Interviewer: The target is an Ig-like domain-containing protein from Pancrustacea.

Target sequence: MRCNSVLDSPTCAPNQTRVHGVAKQEKANISCTVEANPPEVHFRWTFNNSAETVDVAPAHIGRGLMAPRTSTLSYTPMTEHDYGTLLCWASNRIGGQRHPCVFHIIAAGECILRRK

Starting minibinder sequence: SIEEKIKRVERRIANLEYNYYYELEQAGGDEKEEIYMIYLFQREQLMKRKKRLERELAKEKKSGKHHQ

Folding the sequences together gives this model.
């Protein structure tokens, strides 16, 4: 009948792809899934490169109704400055994430580790 | 000011380290090493920028800049 549910601000779901190789002018969909109770969450995204941090414009964030606790960002790197780190921030009525979900965007064909 | 730019870079390094710890705990298998190498690269770029700014600040103070 009743269940003892713990209410808490969102946290990043495990086992998400976090490193994305993307070619210039190629559109990639970057998904961020969180665990949250209550499950109604609002998402925002920021982008860091070596020089700056910028907010991601809402037009690039997934439309309308979303998959449960998931935001999908349509990201297209146009220059070298568009490679870096996307940060996903979720909040529910309890509060916001203390740690963002982190997604790295690297140039396609750049295999930092797999070169050898 | 140069001092403000240095403080911004220091904050970015601290945020990078803070997020890296949490990120590594959440990452799966093969991605952990790739995430570590990305972190090292990003930290190195920020440290180089910080060192450049520190050298510029030292030059400014030694020159005894004059207003006009």
């Amino acid at each position: 009948m009743r269940c003892n549910s713990v209410l808490d601000s969102p946290t990043c779901a495990p086992n998400q792809t976090r490193v994305h190789g993307v070619a210039k002018q190629e559109k990639a969909n970057i998904s961020c899934t969180v665990e949250a109770n209550p499950p109604e969450v609002h998402f925002r995204w920021t982008f860091n490169n070596s020089a700056e941090t910028v907010d991601v414009a809402p037009a690039h964030i997934g439309r309308g109704l979303m998959a449960p606790r998931t935001s999908t960002l349509s990201y297209t790197p146009m220059t070298e400055h568009d490679y870096g780190t996307l940060l996903c921030w979720a909040s529910n009525r309890i509060g916001g994430q203390r740690h963002p979900c982190v997604f790295h965007i690297i140039a396609a064909g750049e295999c930092i580790l797999r070169r050898k | 000011s140069i001092e403000e730019k240095i403080k911004r870079v220091e904050r970015r390094i601290a945020n990078l380290e803070y997020n890296y710890y949490y990120e590594l705990e959440q990452a799966g298998g093969d991605e952990k090493e790739e995430i570590y190498m990305i972190y090292l690269f990003q930290r190195e770029q920020l440290m180089k920028r910080k060192k450049r700014l520190e050298r510029e600040l030292a030059k400014e103070k030694k020159s005894g800049k004059h207003h006009q």

Designer: All structures and binding outcomes here are computed predictions, not measurements.

Interviewer: Might the N19D variant be expected to bind the target more poorly?

Designer: No; binding should be similar. Asn19, in the binder's first helix, rests against the target's Pro100, and the similarly sized Asp does the same. The contact seems indifferent to the added charge. Asn19 stays.

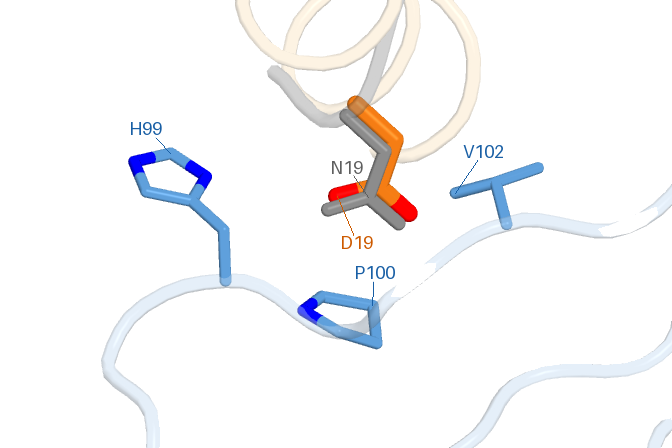
N19D near the target's His99, Pro100 and Val102, with the old side chain gray, the new one orange and target residues blue. Throughout, dashed lines are the polar contacts of just the one model drawn; some don't hold up in repeat predictions, and the text doesn't count them.

Interviewer: Estimate whether F41R improves, impairs, or maintains binding.

Designer: It likely improves binding. Phe41, in the binder's second helix, has no lasting contact with the target. Arg forms a salt bridge with the target's loop residue Glu110, and that charge pairing probably explains the gain. This becomes the best design so far.

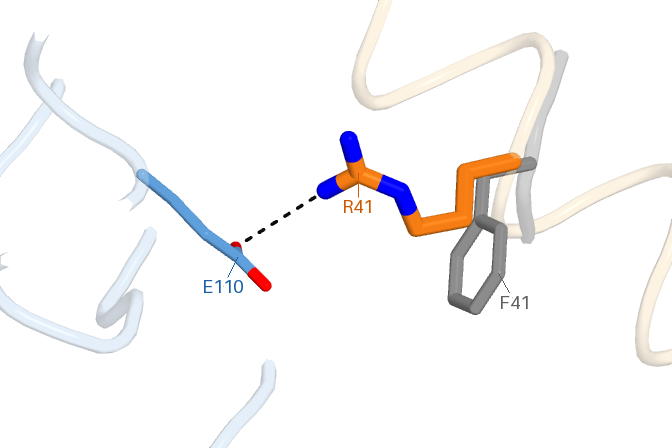
F41R beside the target's Glu110.

Interviewer: Is complex formation favoured or disfavoured by Y18A?

Designer: Neither, in the prediction. Tyr18, in the binder's first helix, lies against the target's His99 and hydrogen-bonds to it. Ala gives up both interactions, while the binder's Gln26 gains a backbone hydrogen bond to the target's Arg18. Either that compensates or the ring contributes little. Tyr18 stays.

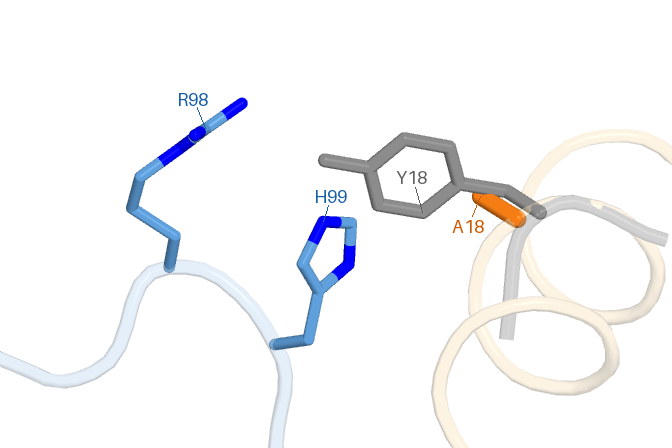
Y18A with the target's Arg98 and His99.

Interviewer: Might E34N be expected to weaken binding?

Designer: No; it should be about the same. Glu34, in the binder's second helix, touches the target's Val19. Asn keeps that contact and adds the target's Leu113, while the binder's Arg12 loses its hydrogen bond to the target's Ala51. The negative charge appears dispensable, but the mutation is not kept.

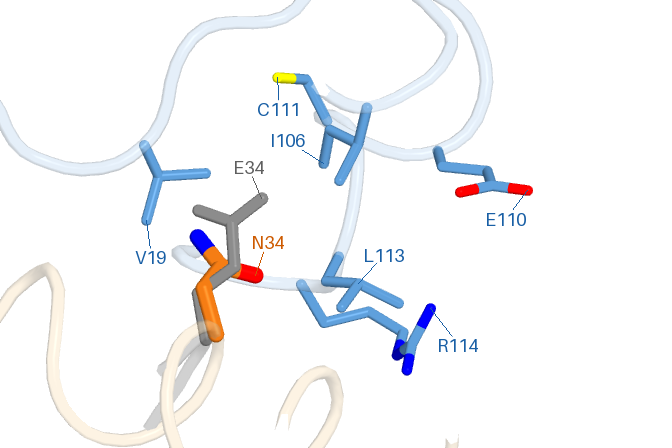
E34N with the target's Val19, Leu113 and nearby residues.

Interviewer: What is your estimate for E23P, Q26R and I35L together?

Designer: They likely impair binding severely, and no reliable bound arrangement emerges. In the best design so far, the binder's Glu23 contacts the target's Val102 and hydrogen-bonds to His104, while the binder's Gln26 grazes the target's Arg18 and Ile35 leans on it. Proline could distort the first helix, a new Arg could repel Arg18, and Leu could fit differently. The blame cannot be divided, and all are dropped.

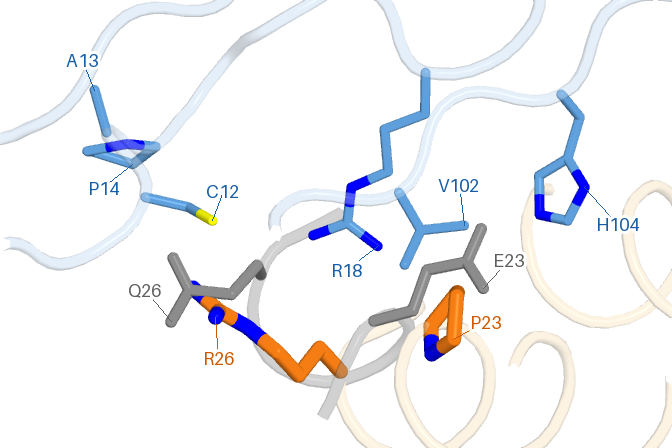
E23P and Q26R with the target's Cys12, Arg18, Val102 and His104.

Interviewer: Is complex formation favoured or disfavoured by R12Y?

Designer: It is predicted to be strongly disfavoured, with no dependable placement of the binder. Arg12, in the binder's first helix, hydrogen-bonds to the target's backbone at Asn49, Ser50 and Ala51. Arginine's flexible reach and multiple donors suit exposed backbone oxygens, and a rigid tyrosine ring probably cannot substitute. Arg12 stays.

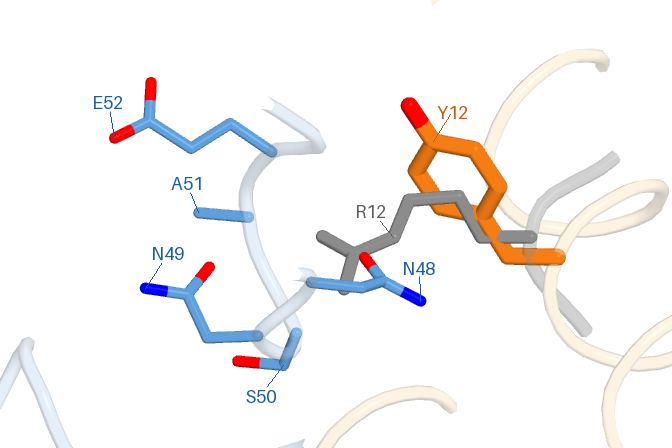
R12Y beside the target's stretch from Asn48 to Glu52.

Interviewer: Might the Q26V variant be expected to bind more poorly?

Designer: No; binding should be similar. Gln26, at the end of the binder's first helix, only brushes the target's loop around Cys12 to Arg18. Val settles against Arg18 and hydrogen-bonds to it through the backbone. The binder's Tyr22 also gains a hydrogen bond to the target's Cys12, and Ile38 reaches the target's Ile112. These additions bring no clear advantage, so Val is not adopted.

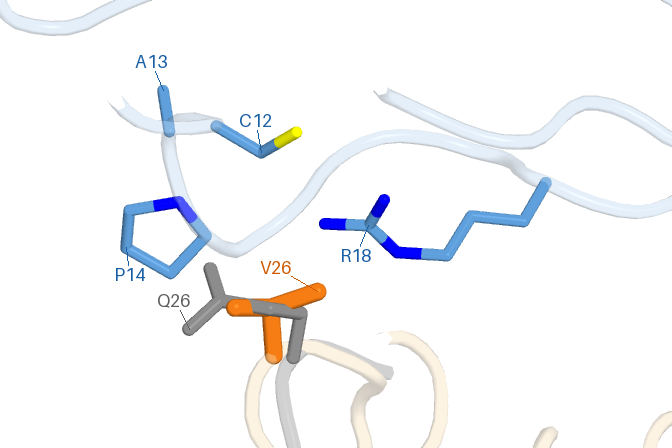
Q26V with the target's Cys12, Ala13, Pro14 and Arg18.

Interviewer: Estimate whether R41Y improves, impairs, or maintains binding.

Designer: It likely impairs binding greatly, leaving no credible model of the complex. Tyr cannot make the salt bridge between the binder's Arg41 and the target's Glu110. That is probably only part of the story, since the starting design docks with Phe here, and the contacts don't explain the size of the drop. Arg41 stays.

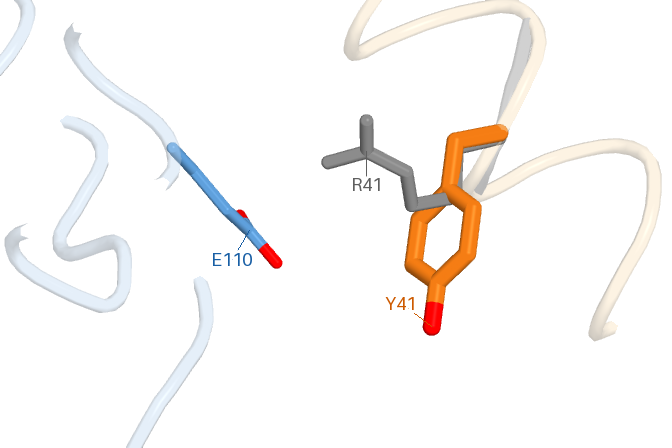
R41Y laid onto the earlier design's pose, beside the target's Glu110.

Interviewer: Does I35W favour or disfavour the complex?

Designer: The prediction strongly disfavours it, and the binder finds no convincing position. Ile35, in the binder's second helix, sits against the target's Arg18. The much larger tryptophan may crowd that spot and hold the helix away. Ile35 stays.

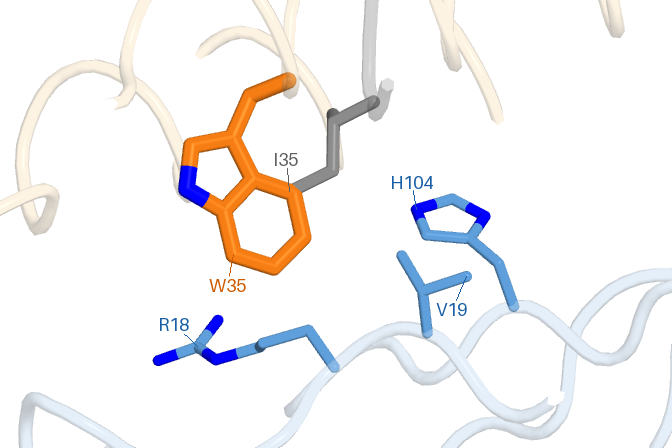
I35W with the target's Arg18, Val19 and His104.

Interviewer: Might Q45E be expected to bind the target more poorly?

Designer: No; little change is expected. Gln45, in the binder's second helix, just skims the target's Ser50, as does Glu. So light a contact probably gives the charge little to act on. Gln45 stays.

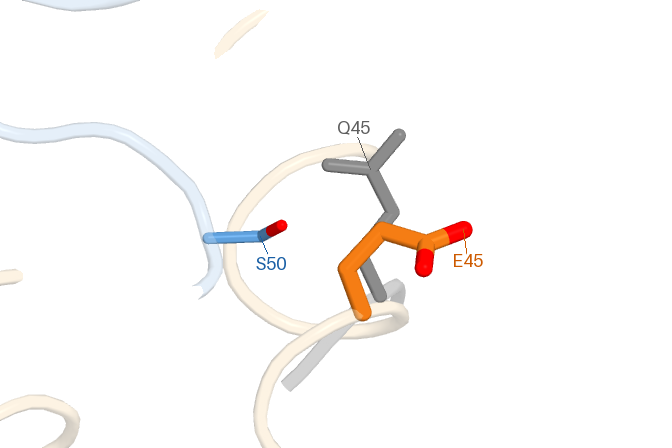
Q45E near the target's Ser50.

Interviewer: How do you estimate R12A affects binding?

Designer: It likely impairs it. Ala is too short to contact the target and has no side-chain donors, so the binder's hydrogen bonds to the target's Asn49 to Ala51 backbone disappear. With both a small and a bulky replacement faring worse, those bonds seem to matter. Arg12 is retained.

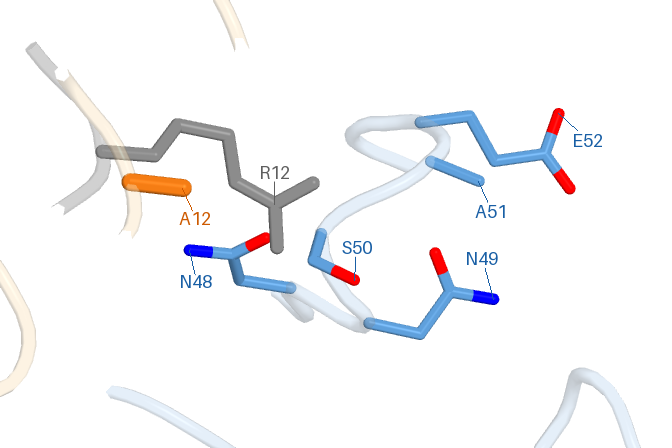
R12A beside the target's stretch from Asn48 to Glu52.

Interviewer: Is complex formation favoured or disfavoured by Q26E?

Designer: Favoured, according to the prediction. Where the binder's Gln26 made only glancing contact, Glu forms a salt bridge with the target's Arg18, hydrogen-bonds to His99, nestles against Cys12 and makes a backbone-to-backbone hydrogen bond with Asn15. Elsewhere, the binder's Ile38 gains the target's Ile112, and Arg12 loses its bond to the target's Ala51.

Glu is nearly the same shape as Gln, and Val brought no gain, which suggests that the negative charge is what helps. This is now the best design so far.

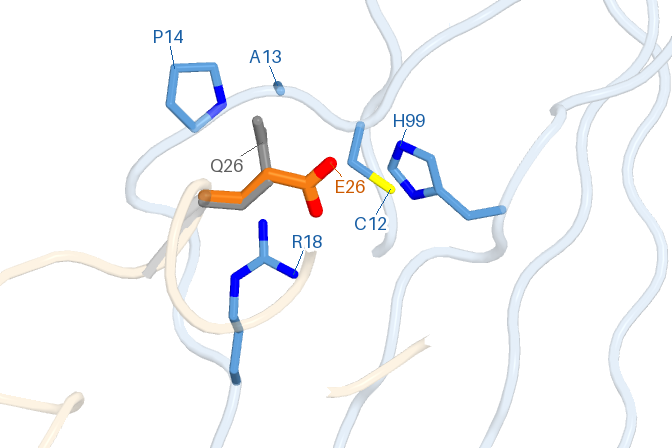
Q26E with the target's Cys12, Arg18 and His99.

Interviewer: Might a variant with Y22N, E34F and Q42N be expected to bind more poorly?

Designer: Yes, poorer binding is expected. The binder's Asn22 still touches the target's His99, as Tyr did. Phe34 keeps the target's Val19 and trades Leu113 for Ile106, Cys111 and Arg114. The shorter Asn42 loses the hydrogen bond that Gln made to the target's strand residue Thr85.

The binder's Glu31 gains contact with the target's Val19, but Ile35 and Ile38 lose hold of the target's Arg18, Val19 and Ile112. The second helix may be seated less well, though no single mutation can be blamed. None is kept.

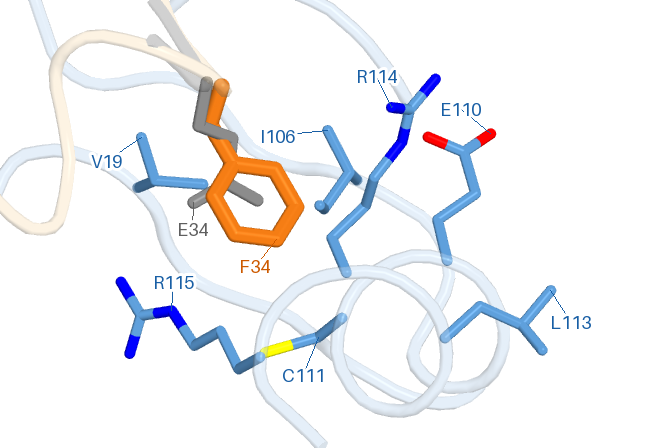
E34F with the target's Val19, Ile106, Cys111, Leu113 and Arg114.

Interviewer: Estimate the effect of E26D, A27D and G28N together.

Designer: They likely impair binding. The binder's Asp26 keeps the salt bridge to the target's Arg18 but loses Cys12, Asn15 and His99. In the binder's connecting loop, Asp27 stays marginal like Ala, and Asn28 lacks the backbone hydrogen bond that Gly made to the target's Asn15. Small packing gains along the second helix don't make up for this. Glu's reach and Gly's flexibility may both matter, but this variant cannot separate them and is set aside.

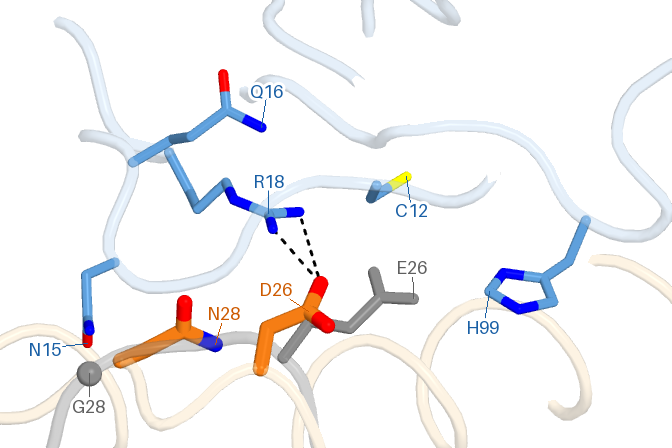
E26D and G28N with the target's Cys12, Asn15, Arg18 and His99.

Interviewer: Is the complex favoured or disfavoured by M37L?

Designer: Neither; formation should be unaffected. Met37, in the binder's second helix, lightly touches the target's Ile112. Leu rests on the target's Leu113 instead, while the binder's Ile38 loses Ile112. It looks like an even exchange of hydrophobic contacts, and Met37 stays.

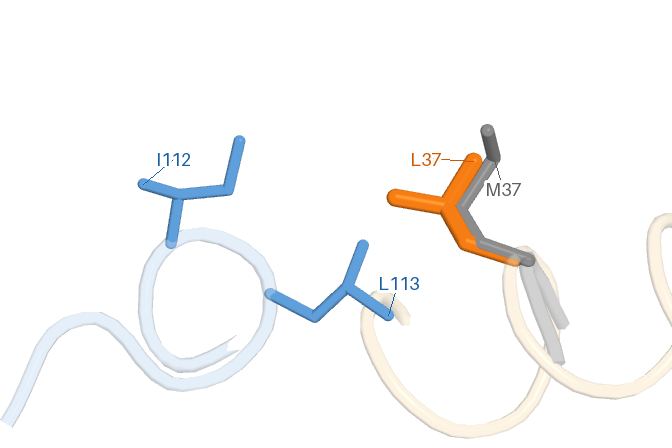
M37L with the target's Ile112 and Leu113.

Interviewer: Might E25K, E31Q and E34A together be expected to weaken binding?

Designer: No; this variant should bind better. The binder's position 25 has no stable target contact as Glu or Lys. Gln31, early in the second helix, keeps Glu's contacts with the target's Thr17 and Arg18 and its hydrogen bonds to the backbone of Arg18 and Val19, and adds one to the backbone of Gln16. Unlike a carboxylate, an amide can donate as well as accept, which suits exposed backbone.

The binder's Ala34 largely gives up Glu's contacts with the target's Val19 and Leu113. The binder's Arg12 gains packing against the target's Ser50, and Glu23 loses packing against the target's His104. Gln31 is a plausible contributor, but the credit belongs to the set, and all three enter the best design so far.

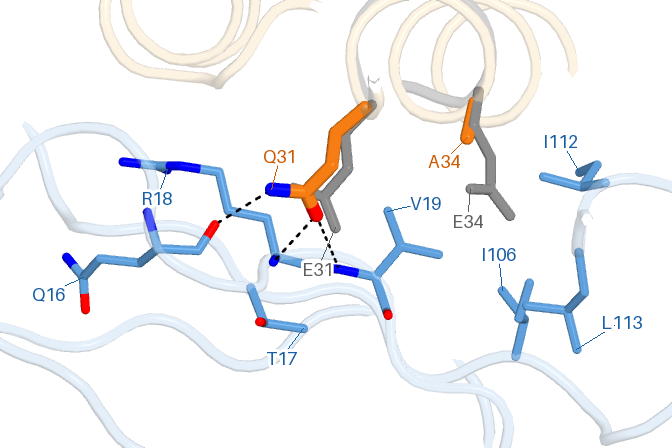
E31Q and E34A with the target's Gln16 to Val19, Ile112 and Leu113.

Interviewer: Estimate whether E23K improves, impairs, or maintains binding.

Designer: It likely impairs binding badly, with no trustworthy docking. Glu23, in the binder's first helix, touches the target's Val102 and hydrogen-bonds to His104 on the same strand. Lys reverses the charge and cannot accept a hydrogen bond with its side chain. The earlier variant containing Pro23 also lacked that acceptor, which fits an important role for it. Glu23 stays.

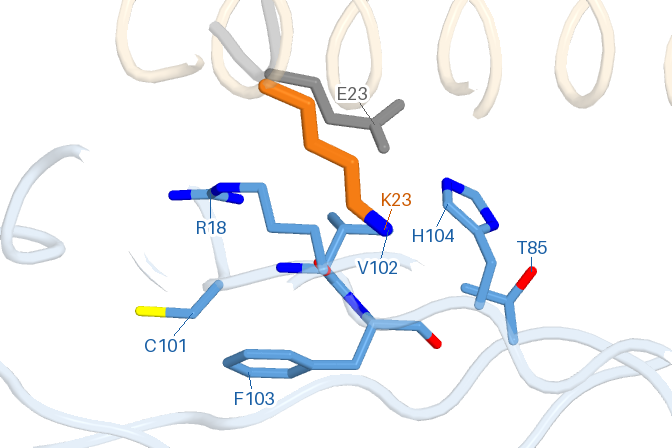
E23K laid onto the earlier design's pose, with the target's Arg18, Val102 and His104.

Interviewer: Is complex formation favoured or disfavoured by E33I?

Designer: Neither, as modelled. The binder's position 33, in the second helix, makes no sustained target contact with either residue, so the added hydrophobic surface probably goes unused. Glu33 stays.

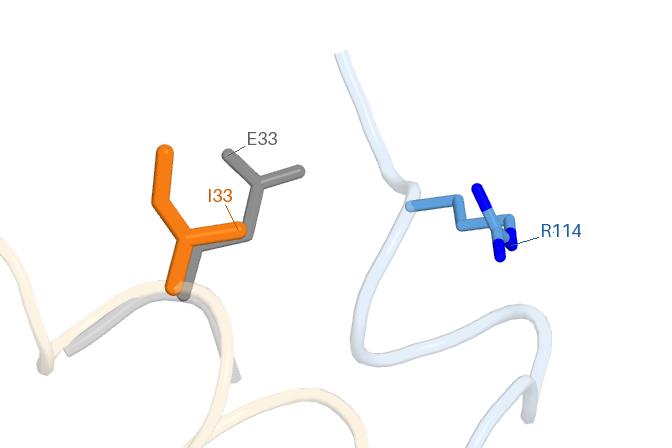
E33I with the target's Arg114.

Interviewer: Which design is best overall?

Designer: The one carrying E25K, Q26E, E31Q, E34A and F41R. It is predicted to bind far better than the starting design, with a confidently modelled interface.

Final sequence: SIEEKIKRVERRIANLEYNYYYELKEAGGDQKEAIYMIYLRQREQLMKRKKRLERELAKEKKSGKHHQ

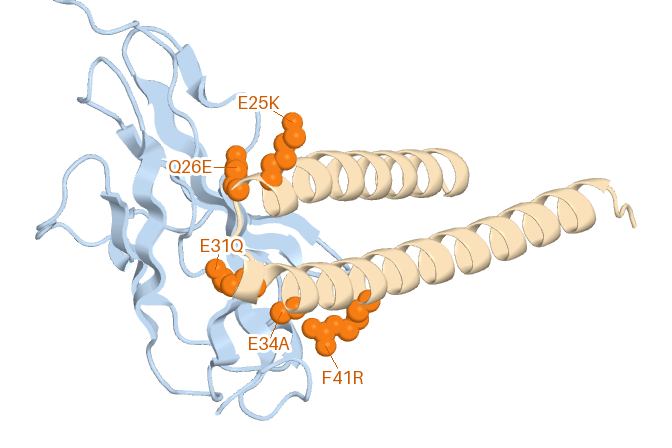
The final complex, with the target pale blue, the binder pale orange and side chains that differ from the start as orange spheres.

Interviewer: What does this target want from a binder?

Designer: The predictions favour well-placed polar side chains. On the binder's first helix, that means Arg12 for the target's Asn49 to Ala51 backbone, Glu23 for its His104, and Glu26 for its Arg18 and His99. On the second, they favour Arg41 opposite the target's Glu110 and a compact hydrophobic residue, Ile35, against its Arg18.

With less direct evidence, they support the binder's Gly28 and Gln31 along the target's Asn15 to Val19, Gln42 at its Thr85, and Ile38 against its Val19, His104 and Ile112. Binder positions 18, 19, 33, 34, 37 and 45 each tolerate the single mutation tried.

They argue against Tyr or Ala at binder position 12, Lys at 23, Trp at 35 and Tyr at 41. Extra contact alone brings little predicted benefit, whereas both single mutations that help place a long, charged side chain beside an opposite charge on the target.